# Fitting a nanobody to a DUF2442 protein

The target is a small DUF2442 domain-containing protein from the Terrabacteria group. The site of interest spans several strands, a helix and the neighbouring loops.

Target sequence: MYIIDGIAYAGEQKPALRVSGVRPLDDFRLWVRFSTGETKIFDCKPLFKLPIFAPLRTPETFHSVYIDYGVVTWMGGTIDIAPETLYDGGAPVQEASPA

Starting nanobody: EVQLLESGGGEVQPGGSLRLSCAASGSTGRLALSSWYRQAPGKQREWVSTISTGGSTRYAESVKGRFTISRDNAKNTLYLQMSSLRAEDTAVYYCARIYESVDDGTDREMYWGQGTLVTVKP

Folding the sequences together gives this model.
């Protein structure tokens, strides 16, 4: 049970994973902050093989990234990436990894 | 908070010209991009043109050579000069802006106007 504005709600509410910050980087990478507080860098280049993501190969289009209701989005909703995809495929920001 | 208001839409003959304006009021964060989108009846919204804060412009292939995006920073206004209009350009045109947080640039949000209708008579 949890309380919002004095109103009690039944049950346990699990928060969905959401993106709380995004920044386009060079080389078609995204810096992403999640609702968990974690940050990761995600390489979008593998997605460009899929036709739906092909427009992101244009740098101006890629840099037009924004957050829509917690989802990384482009082109007014035509292209988005699920937060779970970014989380599972991203590398932690401060990880130093010799090969 | 940011509000965007488009104007300049209307009815034109094929081959005609229109200039759309988008006045922005209010402020949040730092402006990253300004864009035009359009939505024809029964179709998904599509990107038309973008101008970056540095002034770099890009156009969808379907409008390249006929449309020109520009801005007046002093008036906080975005423009779309449309020429050689055709029936397939009939749509509601939306301006949009992406703002980013001033401190680290990671809180990026898009703001939309309510649209202005452009009708090109067949």
């Amino acid at each position: 049970m949890y309380i919002i504005d004095g109103i009690a709600y039944a049950g346990e509410q699990k928060p969905a994973l959401r993106v709380s910050g995004v920044r386009p980087l060079d080389d078609f990478r995204l810096w992403v902050r999640f609702s968990t507080g974690e940050t990761k860098i995600f390489d979008c280049k593998p997605l460009f093989k899929l036709p739906i993501f092909a427009p992101l190969r244009t740098p101006e289009t890629f840099h037009s990234v924004y957050i829509d209701y917690g989802v990384v989005t482009w082109m007014g909703g035509t292209i988005d990436i699920a937060p779970e995809t970014l989380y599972d495929g991203g590398a932690p920001v401060q990880e130093a990894s010799p090969a | 908070e940011v509000q965007l208001l488009e104007s300049g839409g209307g009815e034109v003959q094929p081959g005609g010209s229109l200039r759309l304006s988008c006045a922005a009021s209010g402020s949040t964060g730092r402006l990253a991009l300004s864009s035009w989108y359009r939505q024809a009846p029964g179709k998904q919204r599509e990107w038309v043109s973008t101008i970056s804060t540095g002034g770099s412009t890009r156009y969808a292939e379907s409008v390249k050579g006929r449309f020109t995006i520009s801005r007046d920073n002093a008036k906080n206004t975005l423009y779309l000069q449309m020429s050689s209009l055709r029936a397939e350009d009939t749509a509601v045109y939306y301006c949009a802006r992406i703002y980013e947080s001033v401190d680290d640039g990671t809180d990026r949000e898009m703001y939309w106007g309510q649209g202005t209708l452009v009708t090109v008579k067949p």

Every structure and outcome here is computed rather than measured, with a model judging each predicted interface. Residues are numbered sequentially along each chain, not by an antibody scheme.

Each candidate makes two changes to the parent, the best design so far, so its outcome belongs to the pair. The changes are always in the nanobody, whose three binding loops are CDR1, CDR2 and CDR3.

## 1. What happens with tyrosine in place of Leu33 and phenylalanine in place of Arg108?

The pair is predicted to weaken binding. In the parent, Leu33 in CDR1 rests against target Ser64. Arg108 in CDR3 lies against target Val22, Pro24, Val65 and Tyr66, hydrogen-bonds to the backbone of His63 and Val65, and pairs its own backbone with that of target Ile67.

The candidate cannot be placed reliably on the target. One likely reason is that a phenyl ring lacks arginine's hydrogen-bond donors.

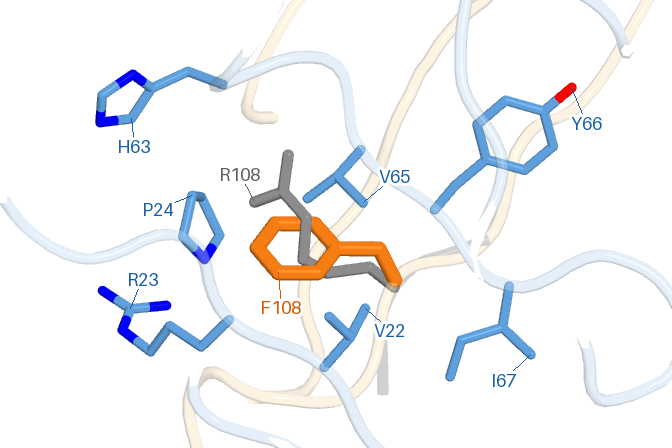
Phenylalanine (orange) in place of Arg108 (gray), overlaid on the parent's pose, with target residues including His63, Val65 and Tyr66 in blue. In every panel, a dashed line is a polar contact in that particular model; only those that persist from model to model count as bonds in the text.

## 2. What about asparagine in place of Ile98 and valine in place of Arg108?

This is a poorer predicted binder, and its position on the target is uncertain. The parent's Ile98, in CDR3, lays a hydrophobic side chain against target Ser64 and Tyr66. Polar asparagine probably suits that patch less well, while valine has neither the reach nor the polar tip of arginine.

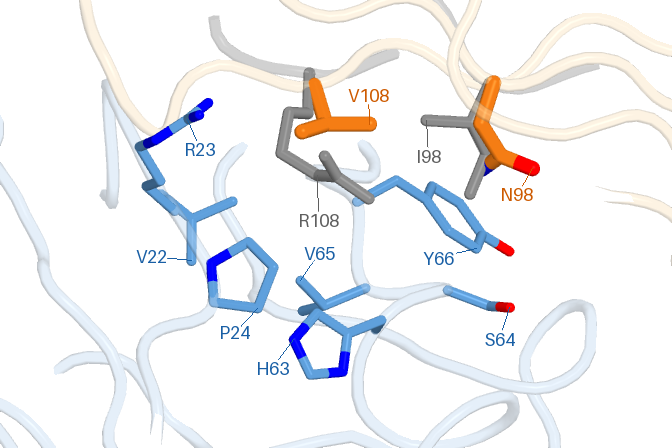
Asparagine in place of Ile98 and valine in place of Arg108, overlaid on the parent's pose near target Ser64 and Tyr66.

## 3. How do serine in place of Leu33 and histidine in place of Glu109 fare?

They are predicted to strengthen binding greatly, and this candidate becomes the parent. Glu109 in CDR3 only grazes target Tyr66, whereas histidine settles against target Ile67 and hydrogen-bonds to its backbone. Ser33 gives up most of leucine's contact with target Ser64. The gain may come from the new hydrogen bond, the removal of a negative charge or the reduced bulk in CDR1.

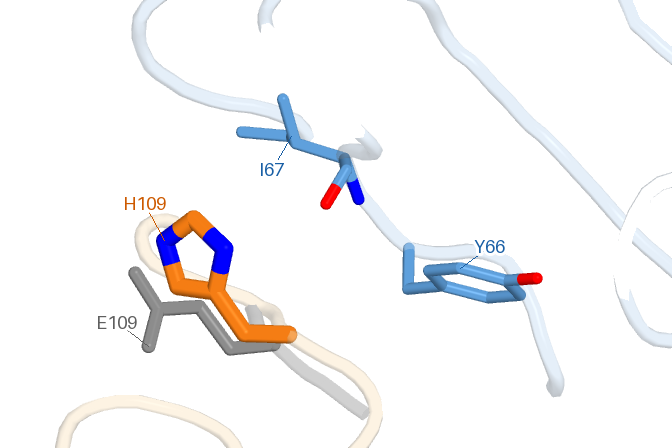
Histidine in place of Glu109, beside target Tyr66 and Ile67.

## 4. What follows from glutamate in place of Asp104 and phenylalanine in place of Arg108?

The candidate is far inferior by the score, with no dependable bound structure. In the parent, Asp104 in CDR3 makes a backbone hydrogen bond with target Arg23. Glutamate keeps the charge and adds just one carbon, so suspicion falls more on phenylalanine, which cannot reproduce arginine's bonds to target His63 and Val65.

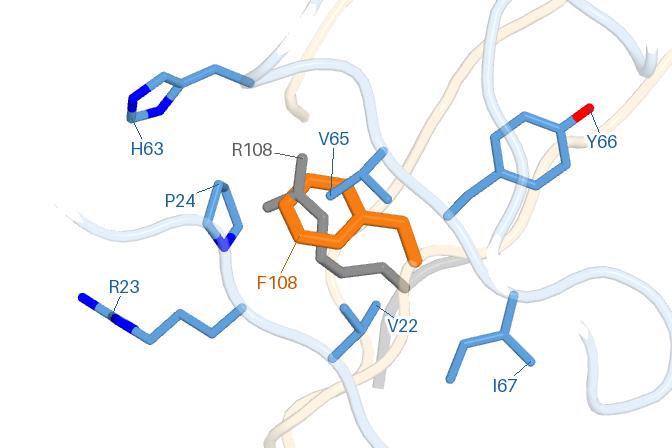
Phenylalanine in place of Arg108, overlaid on the parent's pose near target Val22, Pro24 and Tyr66.

## 5. What do threonine in place of Ser33 and tyrosine in place of Ser56 do?

Predicted binding weakens. Thr33 makes fuller contact with target Ser64 than serine does. In CDR2, Ser56 both touches and hydrogen-bonds to Glu60 on the target's helix, and tyrosine keeps only the contact. Its hydroxyl sits much farther from the backbone, and losing that bond plausibly costs the candidate.

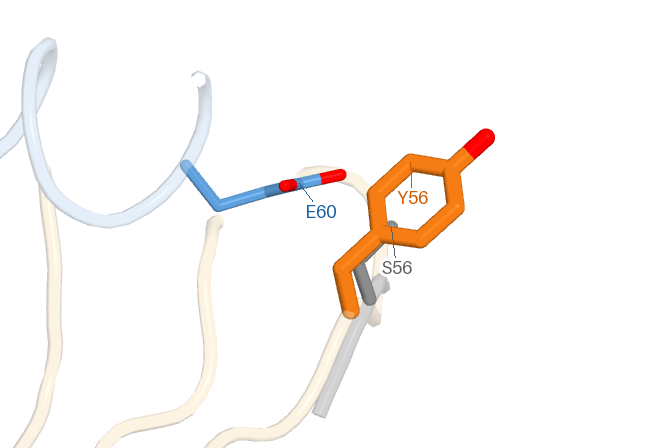
Tyrosine in place of Ser56, next to target Glu60.

## 6. How about glutamate in place of Ile98 and lysine in place of Asp104?

The result is a much poorer predicted binder whose docking is unresolved. Glutamate would put a charge where isoleucine covers target Ser64 and Tyr66. Lysine would reverse the charge near target Arg23 and Arg33. Burying an acid and crowding positive charges are both costly, so either could be responsible.

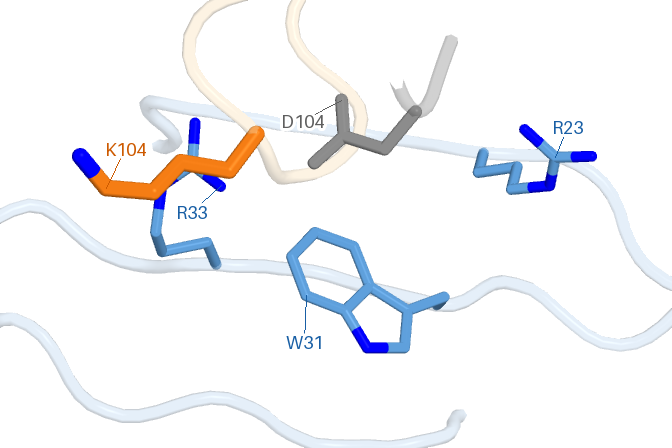
Lysine in place of Asp104, overlaid on the parent's pose near target Arg23, Trp31 and Arg33.

## 7. What comes of glutamine in place of Thr106 and isoleucine in place of Met110?

These CDR3 changes are predicted to weaken binding sharply. The parent's Thr106 fits against target Gly21 and Trp31 while its backbone pairs with that of Val22, and its Met110 leans on target Tyr66.

The new contacts are too uncertain to read. Glutamine may be too long for a spot so close to the target's strand, and branched isoleucine may follow the tyrosine ring less easily than flexible methionine.

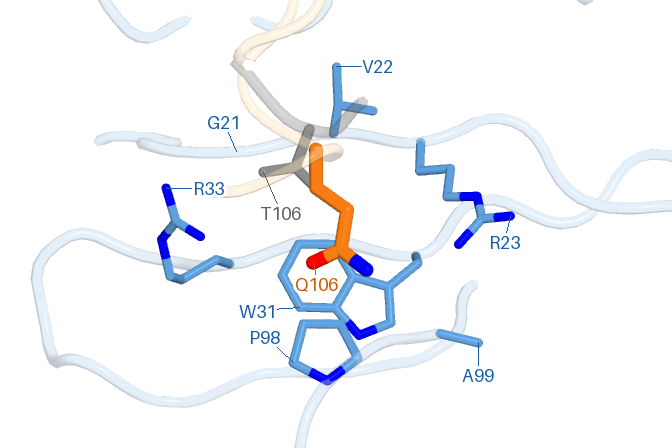
Glutamine in place of Thr106, with target Gly21, Val22, Trp31 and Arg33.

## 8. Where do glutamine in place of Arg58 and arginine in place of His109 lead?

They give a better predicted binder, and both are carried forward. Arg58 in CDR2 only skims target Thr58 and Thr61, while glutamine sits against target Thr58 and Glu60. Arg109 loses histidine's hydrogen bond and merely brushes target Tyr66 and Ile67. That bond therefore seems dispensable, perhaps because the closer CDR2 fit makes up for it.

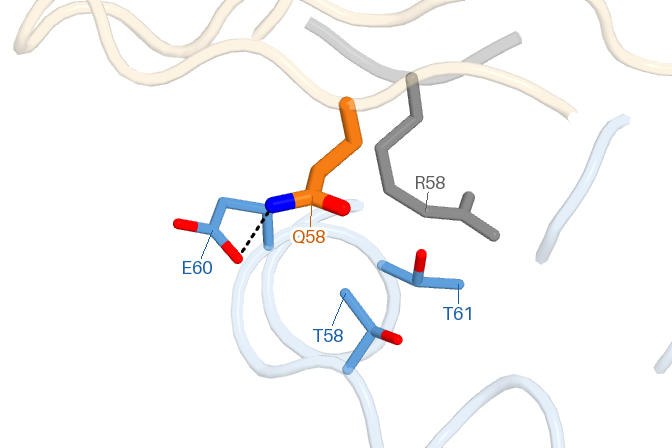
Glutamine in place of Arg58, near target Thr58, Glu60 and Thr61.

## 9. What happens with isoleucine in place of Ser33 and serine in place of Thr50?

This candidate is inferior by the score. In the current parent, Ser33 hydrogen-bonds to target Ser64, which isoleucine can only press against. In CDR2, trimming Thr50 to serine removes a faint contact with the same target residue.

Elsewhere, framework Tyr37 loses its hydrogen bond to the backbone of target Gly76, and the binder's Ser56 and Gln58 lose their packing with target Glu60 and Thr58, respectively. This suggests a shift in how the nanobody sits.

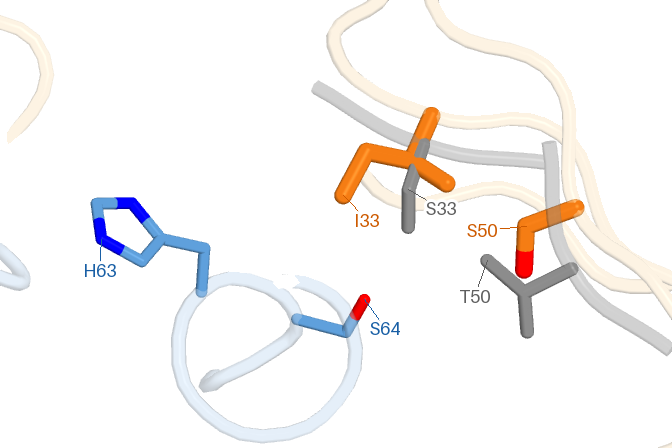
Isoleucine in place of Ser33 and serine in place of Thr50, near target His63 and Ser64.

## 10. How do leucine in place of Thr50 and arginine in place of Gln58 fare?

The pair is predicted to strengthen binding, making this the new parent. Where Thr50 hardly reaches target Ser64, the longer leucine lies against target Glu60. Arg58 keeps glutamine's contacts with target Thr58 and Glu60 and brings a positive charge near that acid. Both may help the nanobody fit around the helix.

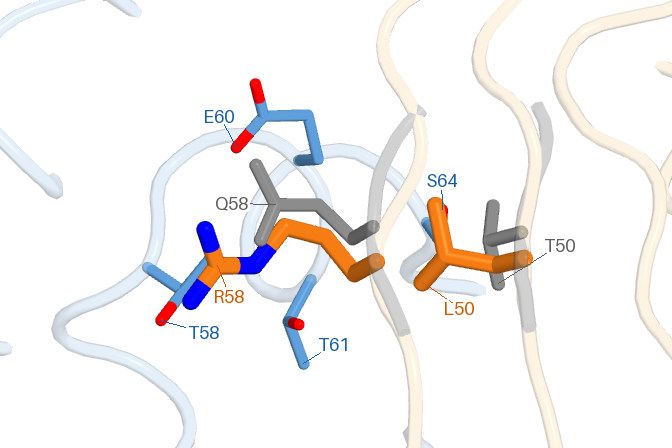
Leucine in place of Thr50 and arginine in place of Gln58, with target Thr58, Glu60, Thr61 and Ser64.

## 11. What about tyrosine in place of both Ser33 and Arg58?

It makes a poorer predicted binder. Tyr33 touches target His63 and Ser64 but gives up serine's hydrogen bond to the latter. Tyr58 meets target Thr58 and Glu60 as arginine does, though without a charge. The rings apparently do not repay the polar interactions they displace.

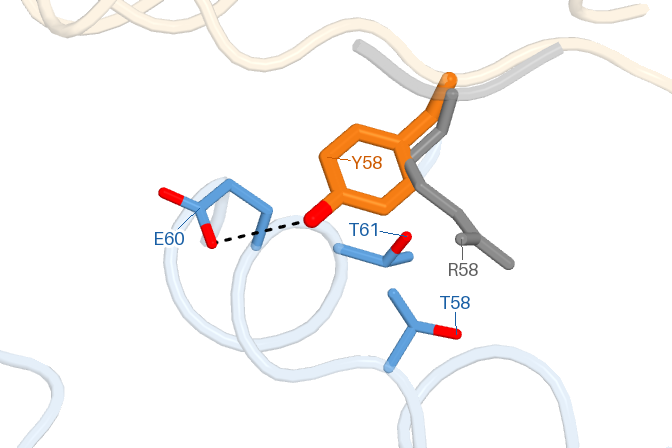
Tyrosine in place of Arg58, beside target Thr58, Glu60 and Thr61.

## 12. What do arginine in place of Ser52 and valine in place of Ile98 do?

Predicted binding becomes much weaker, and no trustworthy complex emerges. Ser52 in CDR2 is only just in touch with target Glu60 in the parent. Arginine would complement that charge but may not have room. Valine, one carbon smaller than isoleucine, might leave a gap over target Ser64 and Tyr66.

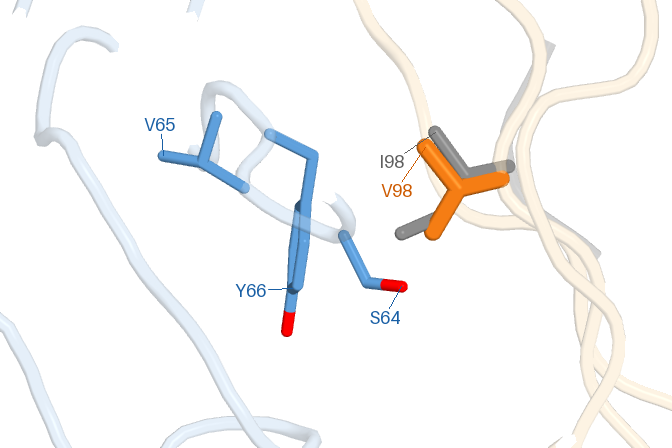
Valine in place of Ile98, with target Ser64, Val65 and Tyr66.

## 13. What follows from histidine in place of Arg108 and isoleucine in place of Met110?

By the score, this candidate is far inferior, and its placement is doubtful. Histidine can form hydrogen bonds, but is probably too short to reach the backbone of target His63 and Val65 as arginine does. Both original residues also contact target Tyr66, so the pair may disturb that ring's surroundings twice over.

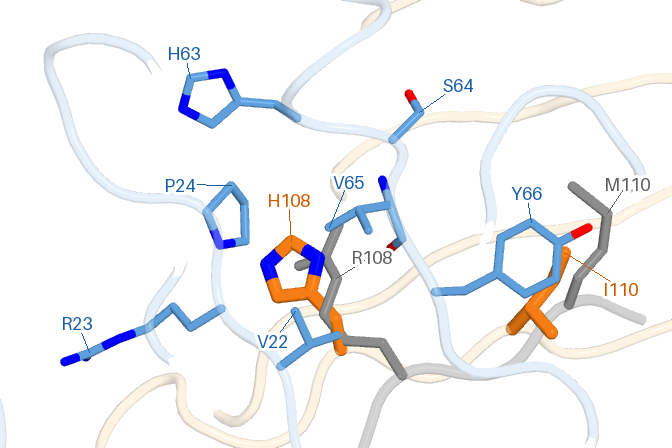
Histidine in place of Arg108 and isoleucine in place of Met110, near target His63, Val65 and Tyr66.

## 14. How about glycine in place of Leu50 and phenylalanine in place of Arg58?

Together they are predicted to weaken binding greatly. Glycine has no side chain to replace leucine against target Glu60. Phe58 still meets that glutamate but loses target Thr58. The binder's Ser33 also loses its hydrogen bond to target Ser64, and its Ser56 no longer rests on target Glu60, suggesting that the original pair helps seat its neighbours.

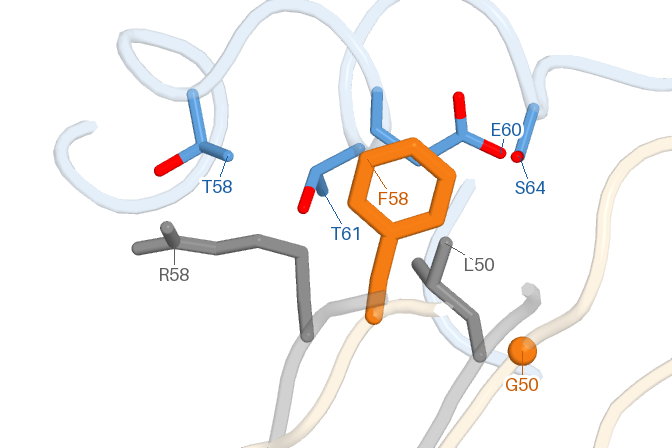
Glycine in place of Leu50 and phenylalanine in place of Arg58, with target Thr58, Glu60, Thr61 and Ser64.

## 15. What comes of threonine in place of Ser33 and leucine in place of Arg109?

Predicted binding is essentially unchanged, so the parent stays. Threonine keeps a hydroxyl and the hydrogen bond to target Ser64, adding some packing there. Leu109, like arginine, stays at the fringe of target Tyr66 and Ile67, which may be why such different chemistry is tolerated.

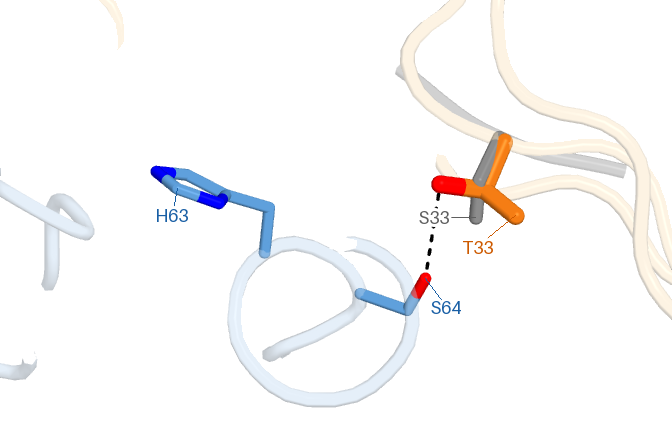
Threonine in place of Ser33, beside target His63 and Ser64.

## 16. Where do asparagine in place of Leu50 and glutamine in place of Asp104 lead?

They yield a much poorer predicted binder. Asn50 loses leucine's contact with target Glu60 and only grazes target Ser64. Neutral Gln104 retains the backbone hydrogen bond with target Arg23 but loses the parent's salt bridge to target Arg33. The binder's Ser52 gains contact with target Glu60, apparently too little to compensate.

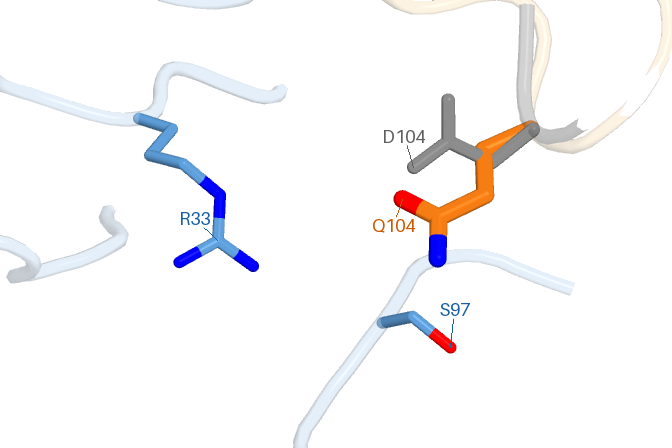
Glutamine in place of Asp104, near target Arg33 and Ser97.

## 17. What happens with lysine in place of Ser56 and tyrosine in place of Arg108?

The candidate is far inferior by the score, and its bound orientation is unclear. Lysine might suit the charge of target Glu60, though it is much larger than the serine resting there. Tyrosine probably cannot replace arginine's hydrogen bonds to the target backbone, in keeping with the other candidates that alter Arg108.

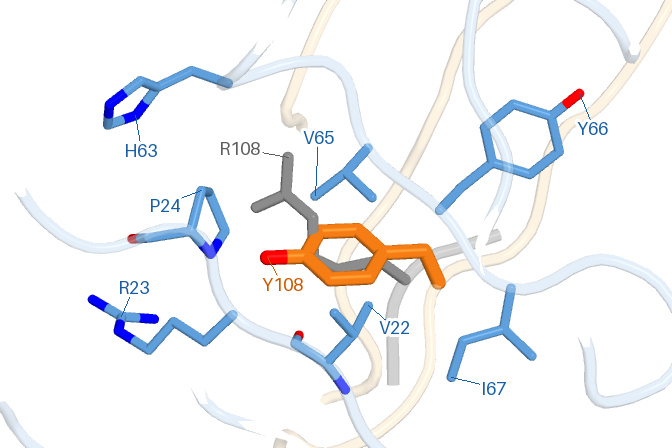
Tyrosine in place of Arg108, overlaid on the parent's pose near target His63, Val65 and Tyr66.

## The resulting design

Candidate 10 is the best overall and a far better predicted binder than the start. It carries serine in place of Leu33, leucine in place of Thr50 and arginine in place of Glu109, with position 58 back at its original arginine.

Final nanobody: EVQLLESGGGEVQPGGSLRLSCAASGSTGRLASSSWYRQAPGKQREWVSLISTGGSTRYAESVKGRFTISRDNAKNTLYLQMSSLRAEDTAVYYCARIYESVDDGTDRRMYWGQGTLVTVKP

Its interface is predicted with confidence and extends into the framework, where the binder's Tyr37, Trp47 and Trp112 gather around the target's loop at Met75 and Gly76.

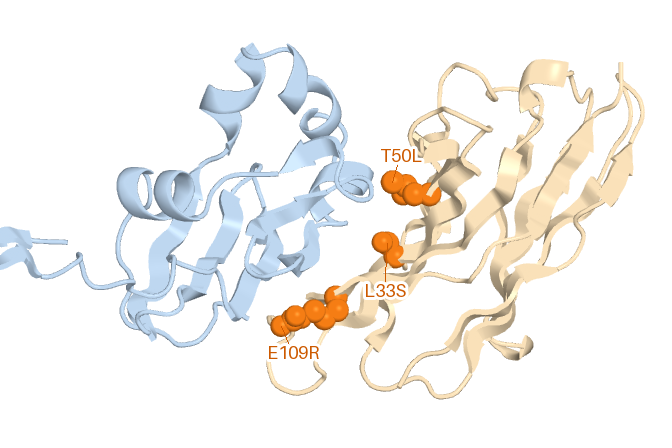
The final complex, with the target in pale blue, the nanobody in pale orange and side chains that differ from the start as orange spheres.

## What this target wants from a binder

Because the changes come in pairs, preferences at single positions are inferences. Above all, the predictions favor a CDR3 that pairs with the target's backbone. They point to arginine at 108 for reach and hydrogen bonding, compact threonine at 106, and aspartate at 104 opposite target Arg33. Hydrophobic Ile98 and Met110 complete the loop's fit against target Tyr66.

Around target Glu60, they favor leucine at binder position 50, serine at 56 and a long polar residue, arginine or glutamine, at 58. Facing target Ser64, position 33 does best with the small hydroxyl side chain of serine or threonine. Position 109 appears permissive, accepting histidine, arginine or leucine.

The predictions argue against replacing the binder's Arg108, altering Asp104, lengthening Thr106 or putting isoleucine at 110. They also disfavor a smaller or polar residue at 98, bulk at 33, 52 or 56, an aromatic ring at 58, and a small or polar side chain at 50.